# Substitutions in a minibinder against a PadR-family protein

The target is a transcription regulator PadR N-terminal domain-containing protein from a Chloroflexota bacterium.

Target sequence: MKLFLFINRGKTMYISEPAEYAILGLLESQPMHGYEMFQQFKNGALGQIVHLEMSQMYAFLKKLERLMYIEAQLETQGLRPPRKIFHLTAHSG

Starting binder, 63 residues: MSMFEDIVKLLMKKLGPEEAEALKQLMKGYRVVKERYKEAGASDDEILEPIIDAVMDKLDSLQ

Predicted starting complex, target first:
Amino acid sequence: MKLFLFINRGKTMYISEPAEYAILGLLESQPMHGYEMFQQFKNGALGQIVHLEMSQMYAFLKKLERLMYIEAQLETQGLRPPRKIFHLTAHSG
Amino acid sequence: MSMFEDIVKLLMKKLGPEEAEALKQLMKGYRVVKERYKEAGASDDEILEPIIDAVMDKLDSLQ
Repeated sequence: MKLFLFINRGKTMYISEPAEYAILGLLESQPMHGYEMFQQFKNGALGQIVHLEMSQMYAFLKKLERLMYIEAQLETQGLRPPRKIFHLTAHSG
Repeated sequence: MSMFEDIVKLLMKKLGPEEAEALKQLMKGYRVVKERYKEAGASDDEILEPIIDAVMDKLDSLQ
């Protein structure tokens, strides 16, 4: 019972962090792999305003998936393990 | 245009080129959220506040 209430109450229903807006902005332009997104925070202009560690970025990606803003597909890399590519979900009412 | 969107325009003029590009990317994210929250009745102020706060923090650090 307490775990169920924690899960429901701990789930954020809205976008609230600058990093979340940054991720959505990157994906508005094009689908991206996680490592490509992280490079934008480390080496790109976004790093001037949004400071983000890789583990934090993946936590935000998980939240955005739960909120149905984004989804991932597995991209085949020949003999290498597949990589996730993220994209915005379709907006339909 | 909301008061917050006017503030963003002023910040674009005050920021250096890399910070302005970062704000441009954040504004793309704002538009994604606005499209979805507009159907739910959310105001532009509620959506833009985190973006403006982050940019203001950066400007303060440059002084």

Nothing here has been measured: every structure and every effect on binding is a computed prediction.

Trial 1. The substitutions E21G + V32I + V33N are predicted to reduce binding relative to the starting design, which serves as the current lead. In the binder's second helix, G21 gives up the glutamate's packing on target A45, while I32 trades target Y69 for L24 and L88. N33 adds hydrogen bonds to target Y21, Y69 and the I15 backbone. Burying a polar amide is costly and glycine tends to weaken a helix, so either could offset the new contacts. The lead is unchanged.

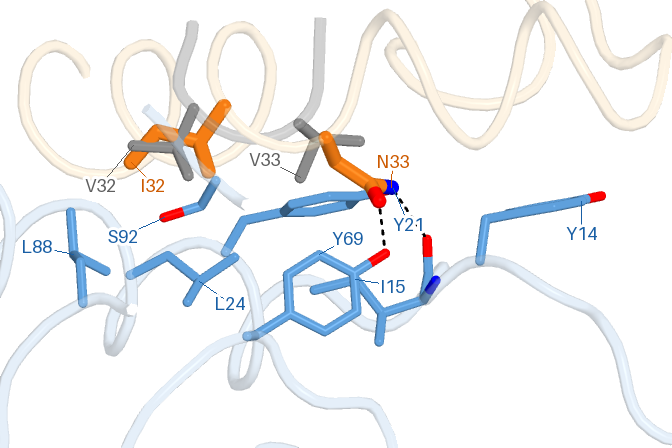
Binder V33N and V32I near target I15, Y21, L24, Y69 and L88, with old side chains in gray, new ones in orange and target residues in blue. Dashes in these pictures mark polar contacts in a single prediction; a bond that most other predictions lack is treated as absent in the text.

Trial 2. As a variant of the current lead, A22I is expected to be a far weaker binder. The original alanine, in the second helix, lies against target A45, L46 and I49. With isoleucine there, the model cannot place the binder reliably. The likely explanation is that a methyl group fits this hydrophobic patch closely, whereas a side chain that branches next to the backbone pushes the surfaces apart. Alanine stays.

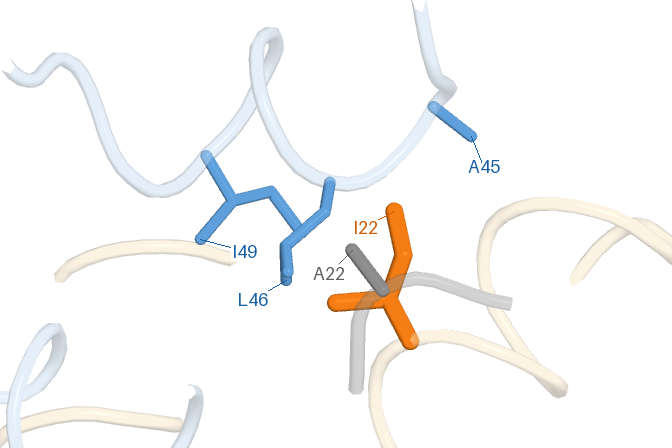
Binder A22I beside target A45, L46 and I49.

Trial 3. The interface after E46Q is predicted to be about as stable as before. Position 46, in the binder's third helix, only grazes target Y21, whether it holds glutamate or glutamine. Removing the charge appears to matter little at such a peripheral site, and the substitution is not kept.

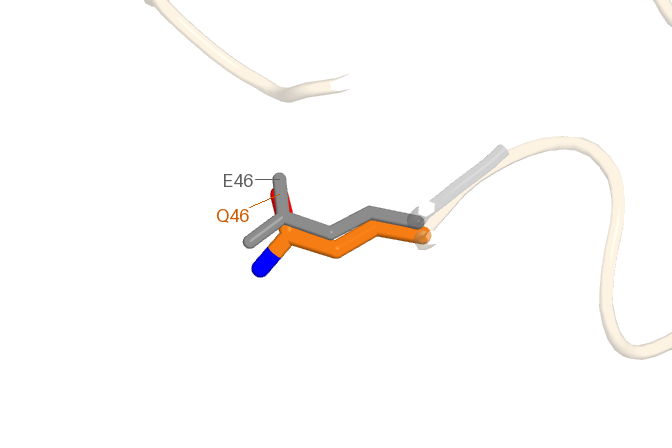
Binder E46Q, with no target residue near enough to be drawn.

Trial 4. The A22W + K28H + K58Q variant's predicted affinity sinks far below that of the current lead, and no dependable complex emerges. In the lead, binder K28 hydrogen-bonds to target S29, and K58, in the third helix, bonds to the target Q48 backbone and packs on I49. Both lysines are replaced, but trial 2 casts particular suspicion on the tryptophan, which is much bulkier than isoleucine. The variant is discarded.

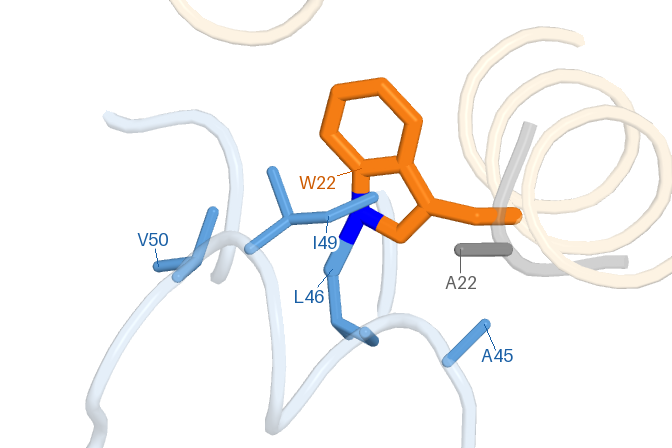
Binder A22W beside target A45, L46, I49 and V50.

Trial 5. For Q25N + G29Y + E35K, the prediction is a large setback, leaving the binding mode unresolved. All three positions lie in the second helix. In the lead, Q25 packs on target L46, E35 brushes target H91, and G29 sits just off target Y21, L24 and G25. Glycine lets helices approach closely, so a tyrosine ring may simply have no room, although the shortened side chain at 25 and the reversed charge at 35 could contribute. None is retained.

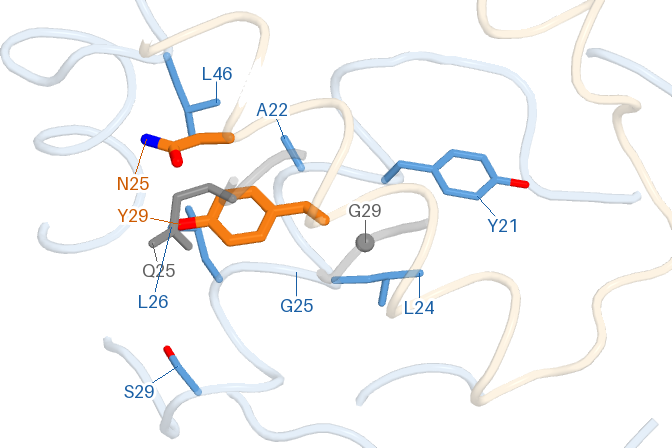
Binder G29Y and Q25N near target Y21, L24, G25, L26 and L46.

Trial 6. Modeling suggests that with L26M the binder roughly retains its affinity. Leucine, in the second helix, packs on target Y21 and A22; methionine keeps A22 but exchanges Y21 for P18 and I49. Elsewhere, binder Y37 and K58 lose their hydrogen bonds to the backbone of target I15 and Q48, respectively. One hydrophobic side chain seems able to stand in for the other, and the lead keeps leucine.

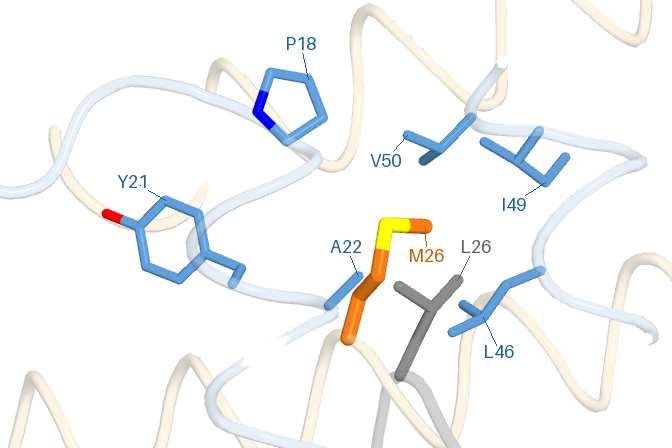
Binder L26M among target P18, Y21, A22 and I49.

Trial 7. Q25I + Y37M + A42V is predicted to enhance binding. Where binder Q25 packs only on target L46, isoleucine also covers target G25 and L26, a nonpolar surface well suited to a hydrocarbon side chain. M37 surrenders the tyrosine's hydrogen bonds to the backbone of target M13 and I15, while loop position 42 makes no lasting contact in either form. Binder R36 gains a bond to the target Y69 backbone. The packing at 25 is the most plausible source of the gain, though it is not tested alone. This variant becomes the current lead.

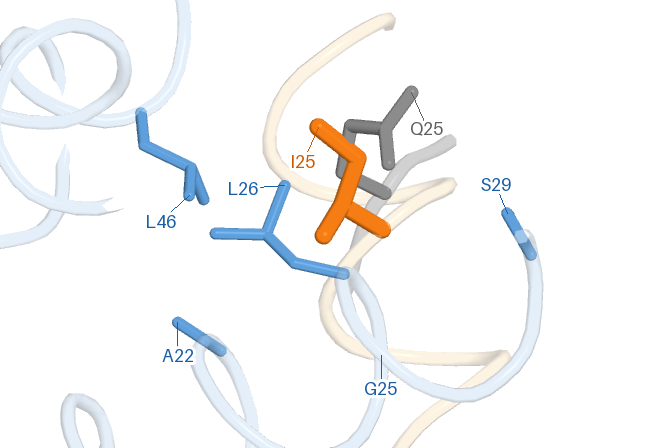
Binder Q25I beside target G25, L26 and L46.

Trial 8. Compared with the new lead, A22M is modeled as a weaker binder. Methionine keeps the alanine's contacts with target L46 and I49 and adds A45, so the contacts alone do not explain the loss. Crowding would fit all the variants so far at this position: a flexible, unbranched chain may bend enough to preserve the complex, as isoleucine apparently cannot, yet still fit less well than alanine. The lead stands.

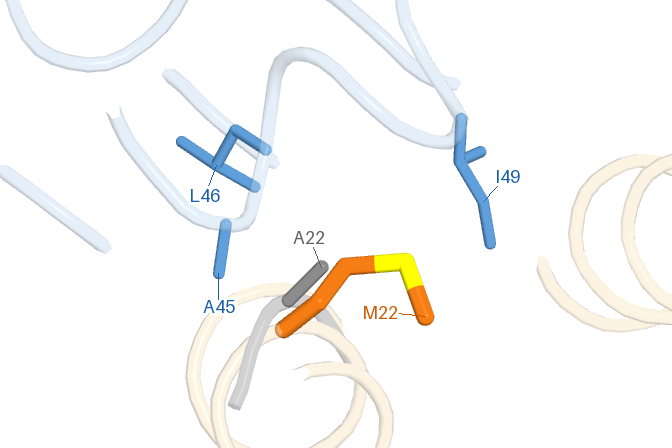
Binder A22M against target A45, L46 and I49.

Trial 9. The modeled interface after E19Y + E21V + G29M is far less stable, and the binder's position becomes uncertain. In the lead, binder E19 and E21 rest on target Q48 and A45, respectively. Both glutamates give way to hydrophobic residues, and a long side chain enters the narrow space facing target G25. As in trial 5, filling position 29 is a reasonable suspect, but its effect cannot be separated from the others. All three are dropped.

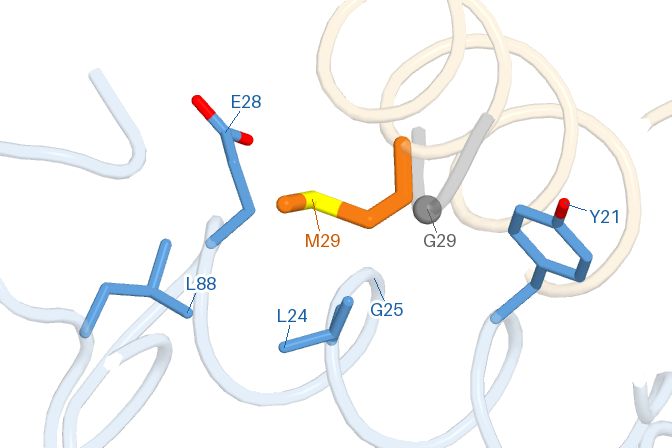
Binder G29M near target Y21, L24, G25 and E28.

Trial 10. The computed affinity of M1E + E18Q + V32I stays about level with the current lead. Binder position 1 has no persistent contact before or after. Q18, in the second helix, loses the glutamate's hydrogen bond to target Q48, while I32 adds target L24 and L88 to the valine's contacts with E28 and Y69. Binder R36 loses its bond to the target Y69 backbone. Better packing and lost polar contacts may cancel, and the lead is unchanged.

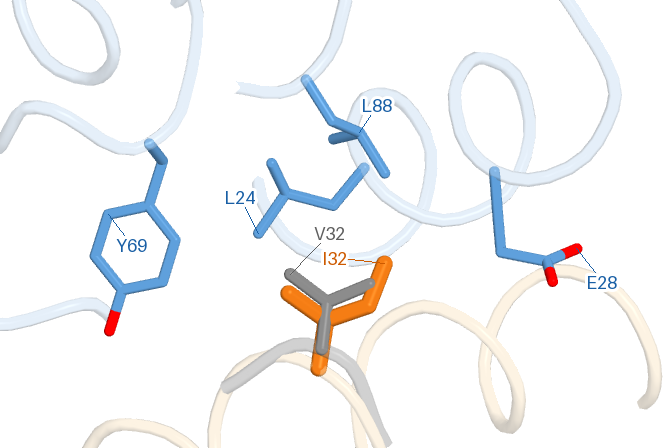
Binder V32I among target L24, E28, Y69 and L88.

Trial 11. L26M, now in a lead containing I25, is again predicted to be a neutral change. Methionine keeps the contact with target A22 and swaps Y21 for I49. The agreement with trial 6 suggests that this site accepts either nonpolar shape without rewarding the exchange. Leucine remains.

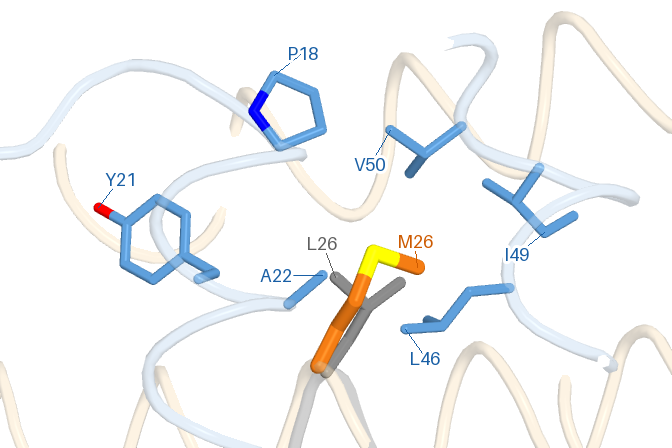
Binder L26M near target Y21, A22 and I49.

Trial 12. Modeling indicates that with A22F + G29A + I47L the binder loses much of its affinity, and it yields no trustworthy arrangement of the two chains. In the lead, I47 of the third helix packs on target Y21 and hydrogen-bonds to it through the backbone. Leucine alters that shape, and alanine adds a methyl group at 29. However, a phenyl ring at the apparently cramped position 22 could account for the result alone, so little is learned about the other two. The variant is set aside.

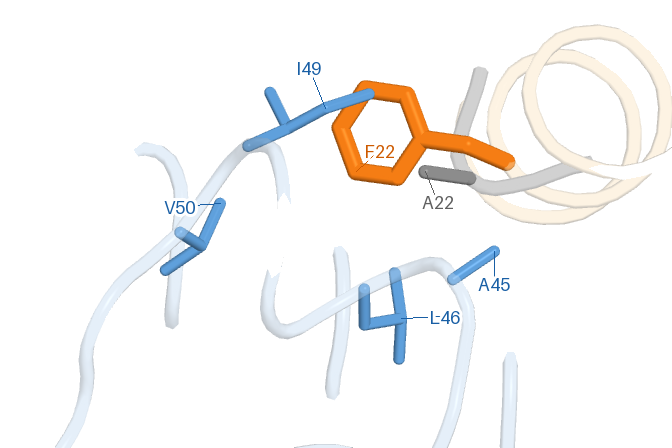
Binder A22F beside target A45, L46, I49 and V50.

Trial 13. E18Q + L26M + V32I is predicted to have little effect on binding. Q18 packs on target A45 and Q48 without the glutamate's hydrogen bond, M26 again trades target Y21 for I49, and I32 again reaches target L24 and L88. The outcome resembles trial 10, with which it shares both E18Q and V32I, and may reflect the same balance of gains and losses. Nothing is carried forward.

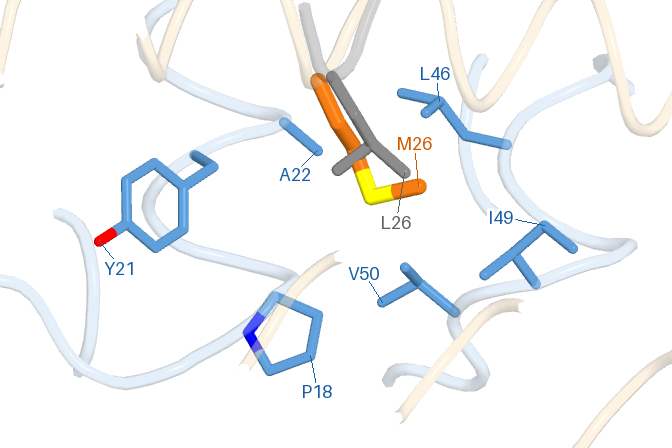
Binder L26M with target P18, Y21, A22 and I49 nearby.

Trial 14. As a single variant of the current lead, V32I is predicted to be a stronger binder. The extra carbon extends the side chain to target L24 and L88 while preserving contact with E28 and Y69, which suggests that it fills a hydrophobic recess valine leaves open. Binder P50 and V55 also gain packing on target P18 and I49, respectively, although R36 loses its bond to the target Y69 backbone. The accompanying substitutions may have masked this benefit in trials 1, 10 and 13. The variant becomes the current lead.

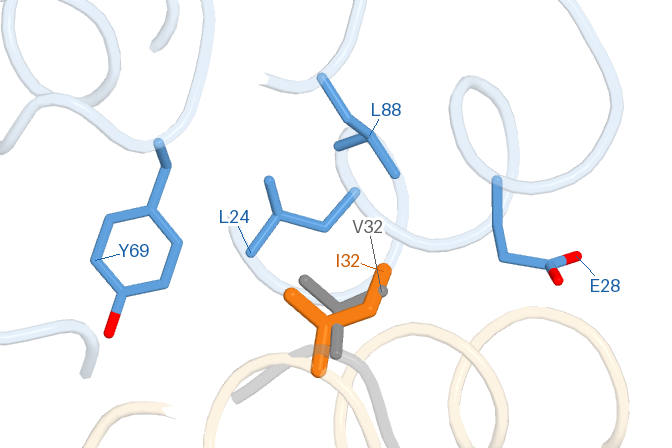
Binder V32I against target L24, E28, Y69 and L88.

Trial 15. The interface after E18Q + I25A + K58E is expected to be far less stable. Alanine at 25 only skims the target surface and no longer packs on G25, L26 and L46. E58 loses the lysine's hydrogen bonds to target Q48 and its packing on Q48 and I49. Position 18 makes only glancing contact in either form. The loss therefore probably arises at 25, 58 or both, and the lead is retained.

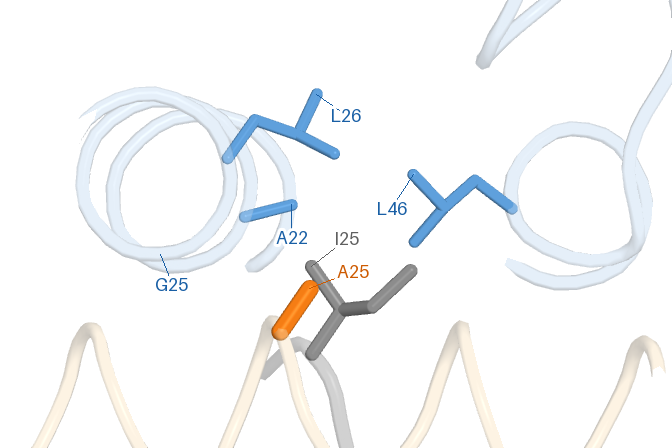
Binder I25A facing target A22, G25, L26 and L46.

Trial 16. The predicted affinity of Y30F + V33G + R36K falls far below that of the current lead. Binder position 30 scarcely meets target Y21 with either ring. G33 forms a backbone hydrogen bond to target Y69 but forfeits the valine's packing on I15 and Y21. K36 keeps the bond to the target M68 backbone and gains one to H91, yet loses the arginine's bonds to T89. An emptied hydrophobic site and an amine's more limited hydrogen bonding could both contribute. The substitutions are rejected.

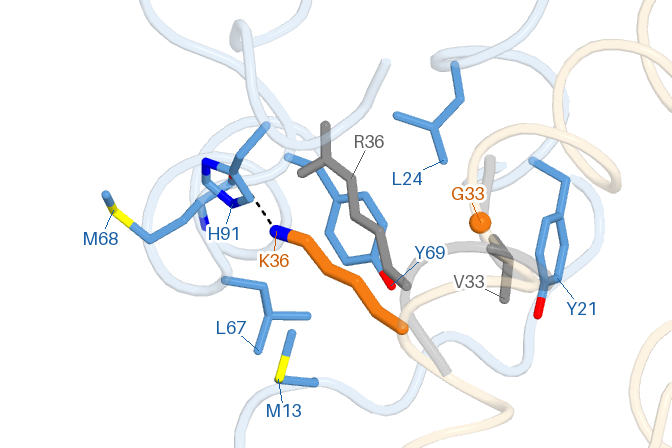
Binder R36K and V33G near target Y21, L24, M68, Y69 and H91, with the old binder superimposed on the new pose.

Trial 17. G29Q + E35P + R36S amounts to a large predicted setback. Q29 packs on target Y21, L24 and G25 and hydrogen-bonds to E28, but neighboring contacts disappear, including binder K28 with target S29 and binder I32 with target L24. The glutamine may be wedging the helices apart. S36 bonds to target Y69 but lacks the arginine's links to M68, T89 and H91, and proline at 35 is likely to distort the helix. With several possible causes, none can be singled out. The lead stands.

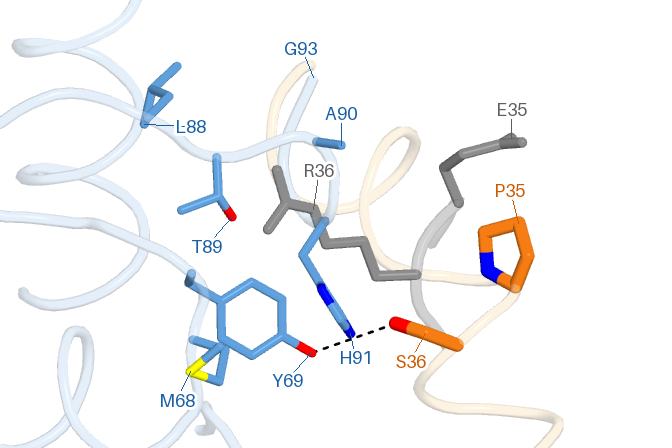
Binder R36S and E35P near target M68, Y69, T89 and H91.

Trial 18. Modeling suggests that the binder loses affinity with E18M + K28I + A54V. M18 packs on target A45 and Q48, and V54, in the third helix, adds target I49 to its contact with P18. I28 keeps the lysine's packing on target G25 and E28, but cannot hydrogen-bond to S29 and offers no positive charge to complement E28. Binder K58 also loses a bond to target Q48. The added nonpolar contact seemingly fails to repay these polar losses, and the variant is not kept.

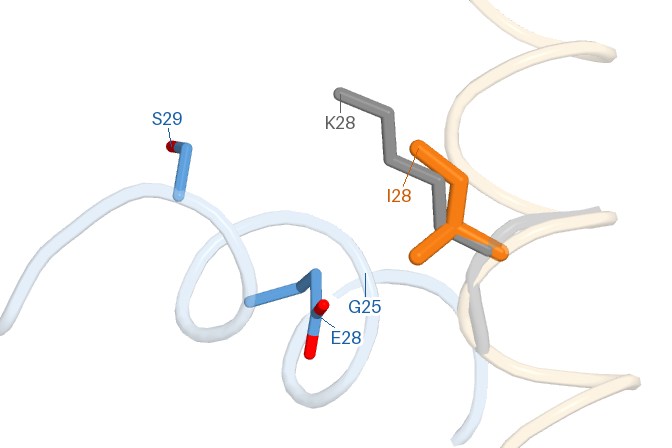
Binder K28I beside target G25, E28 and S29.

Trial 19. M3Y + E18Q + V33L is predicted to enhance binding. Position 3, in the binder's first helix, makes no stable contact with either residue, and Q18 settles on target A45. L33 keeps the valine's packing on target I15 and Y21 and extends to L24 and Y69, while binder I32 loses Y69 and R36 loses its bond to the target M68 backbone. Fuller occupation of a hydrophobic site by leucine is the likeliest explanation, consistent with the losses in variants carrying asparagine or glycine there, although it is not isolated. All three substitutions are kept.

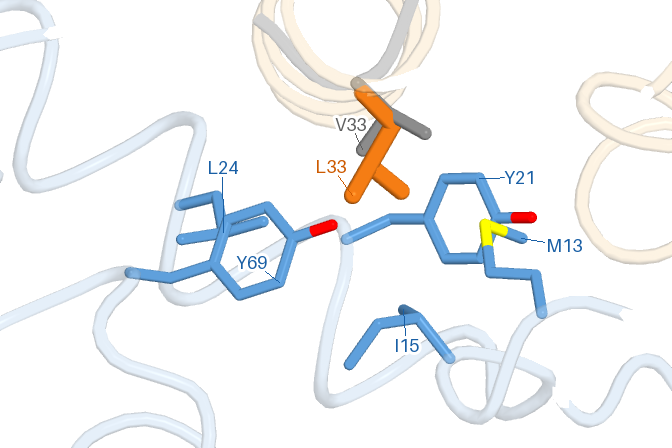
Binder V33L among target I15, Y21, L24 and Y69.

The trial 19 variant is the best design overall. It carries M3Y + E18Q + Q25I + V32I + V33L + Y37M + A42V, has a confidently modeled interface, and is predicted to bind far better than the starting design.

Final binder: MSYFEDIVKLLMKKLGPQEAEALKILMKGYRILKERMKEAGVSDDEILEPIIDAVMDKLDSLQ

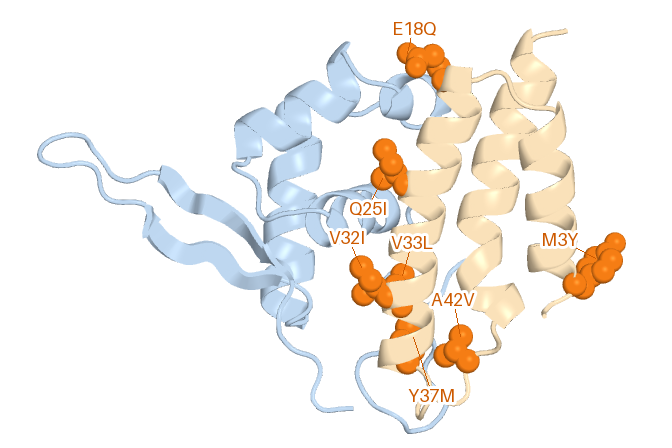
The final complex, with the target in pale blue, the binder in pale orange and side chains that differ from the start as orange spheres.

The predictions favor a binder whose second helix presents hydrophobic side chains sized to each site. Isoleucine at 25 covers target G25, L26 and L46; isoleucine at 32 reaches target L24 and L88; and leucine at 33 lies among target I15, Y21, L24 and Y69. Of these choices, only I32 shows its benefit in isolation. Binder position 26 accepts leucine or methionine. From the third helix, I47, P50 and I51 meet target Y21, and A54 rests on target P18.

Around this core, the predictions favor keeping long, basic side chains: binder K28 for target E28 and S29, R36 for target Y69, T89 and H91, and K58 for target Q48 and I49. Every variant replacing one of them fares worse, though always with other substitutions present.

The clearest thing to avoid is bulk at binder position 22, where alanine is preferred against target L46 and I49. Glycine is likewise the safer choice at 29, although its replacements are never tested alone. The predictions also argue against shrinking binder positions 25 and 33, or placing proline or additional glycine in the second helix. Extra contacts appear useful only where the target has room for them.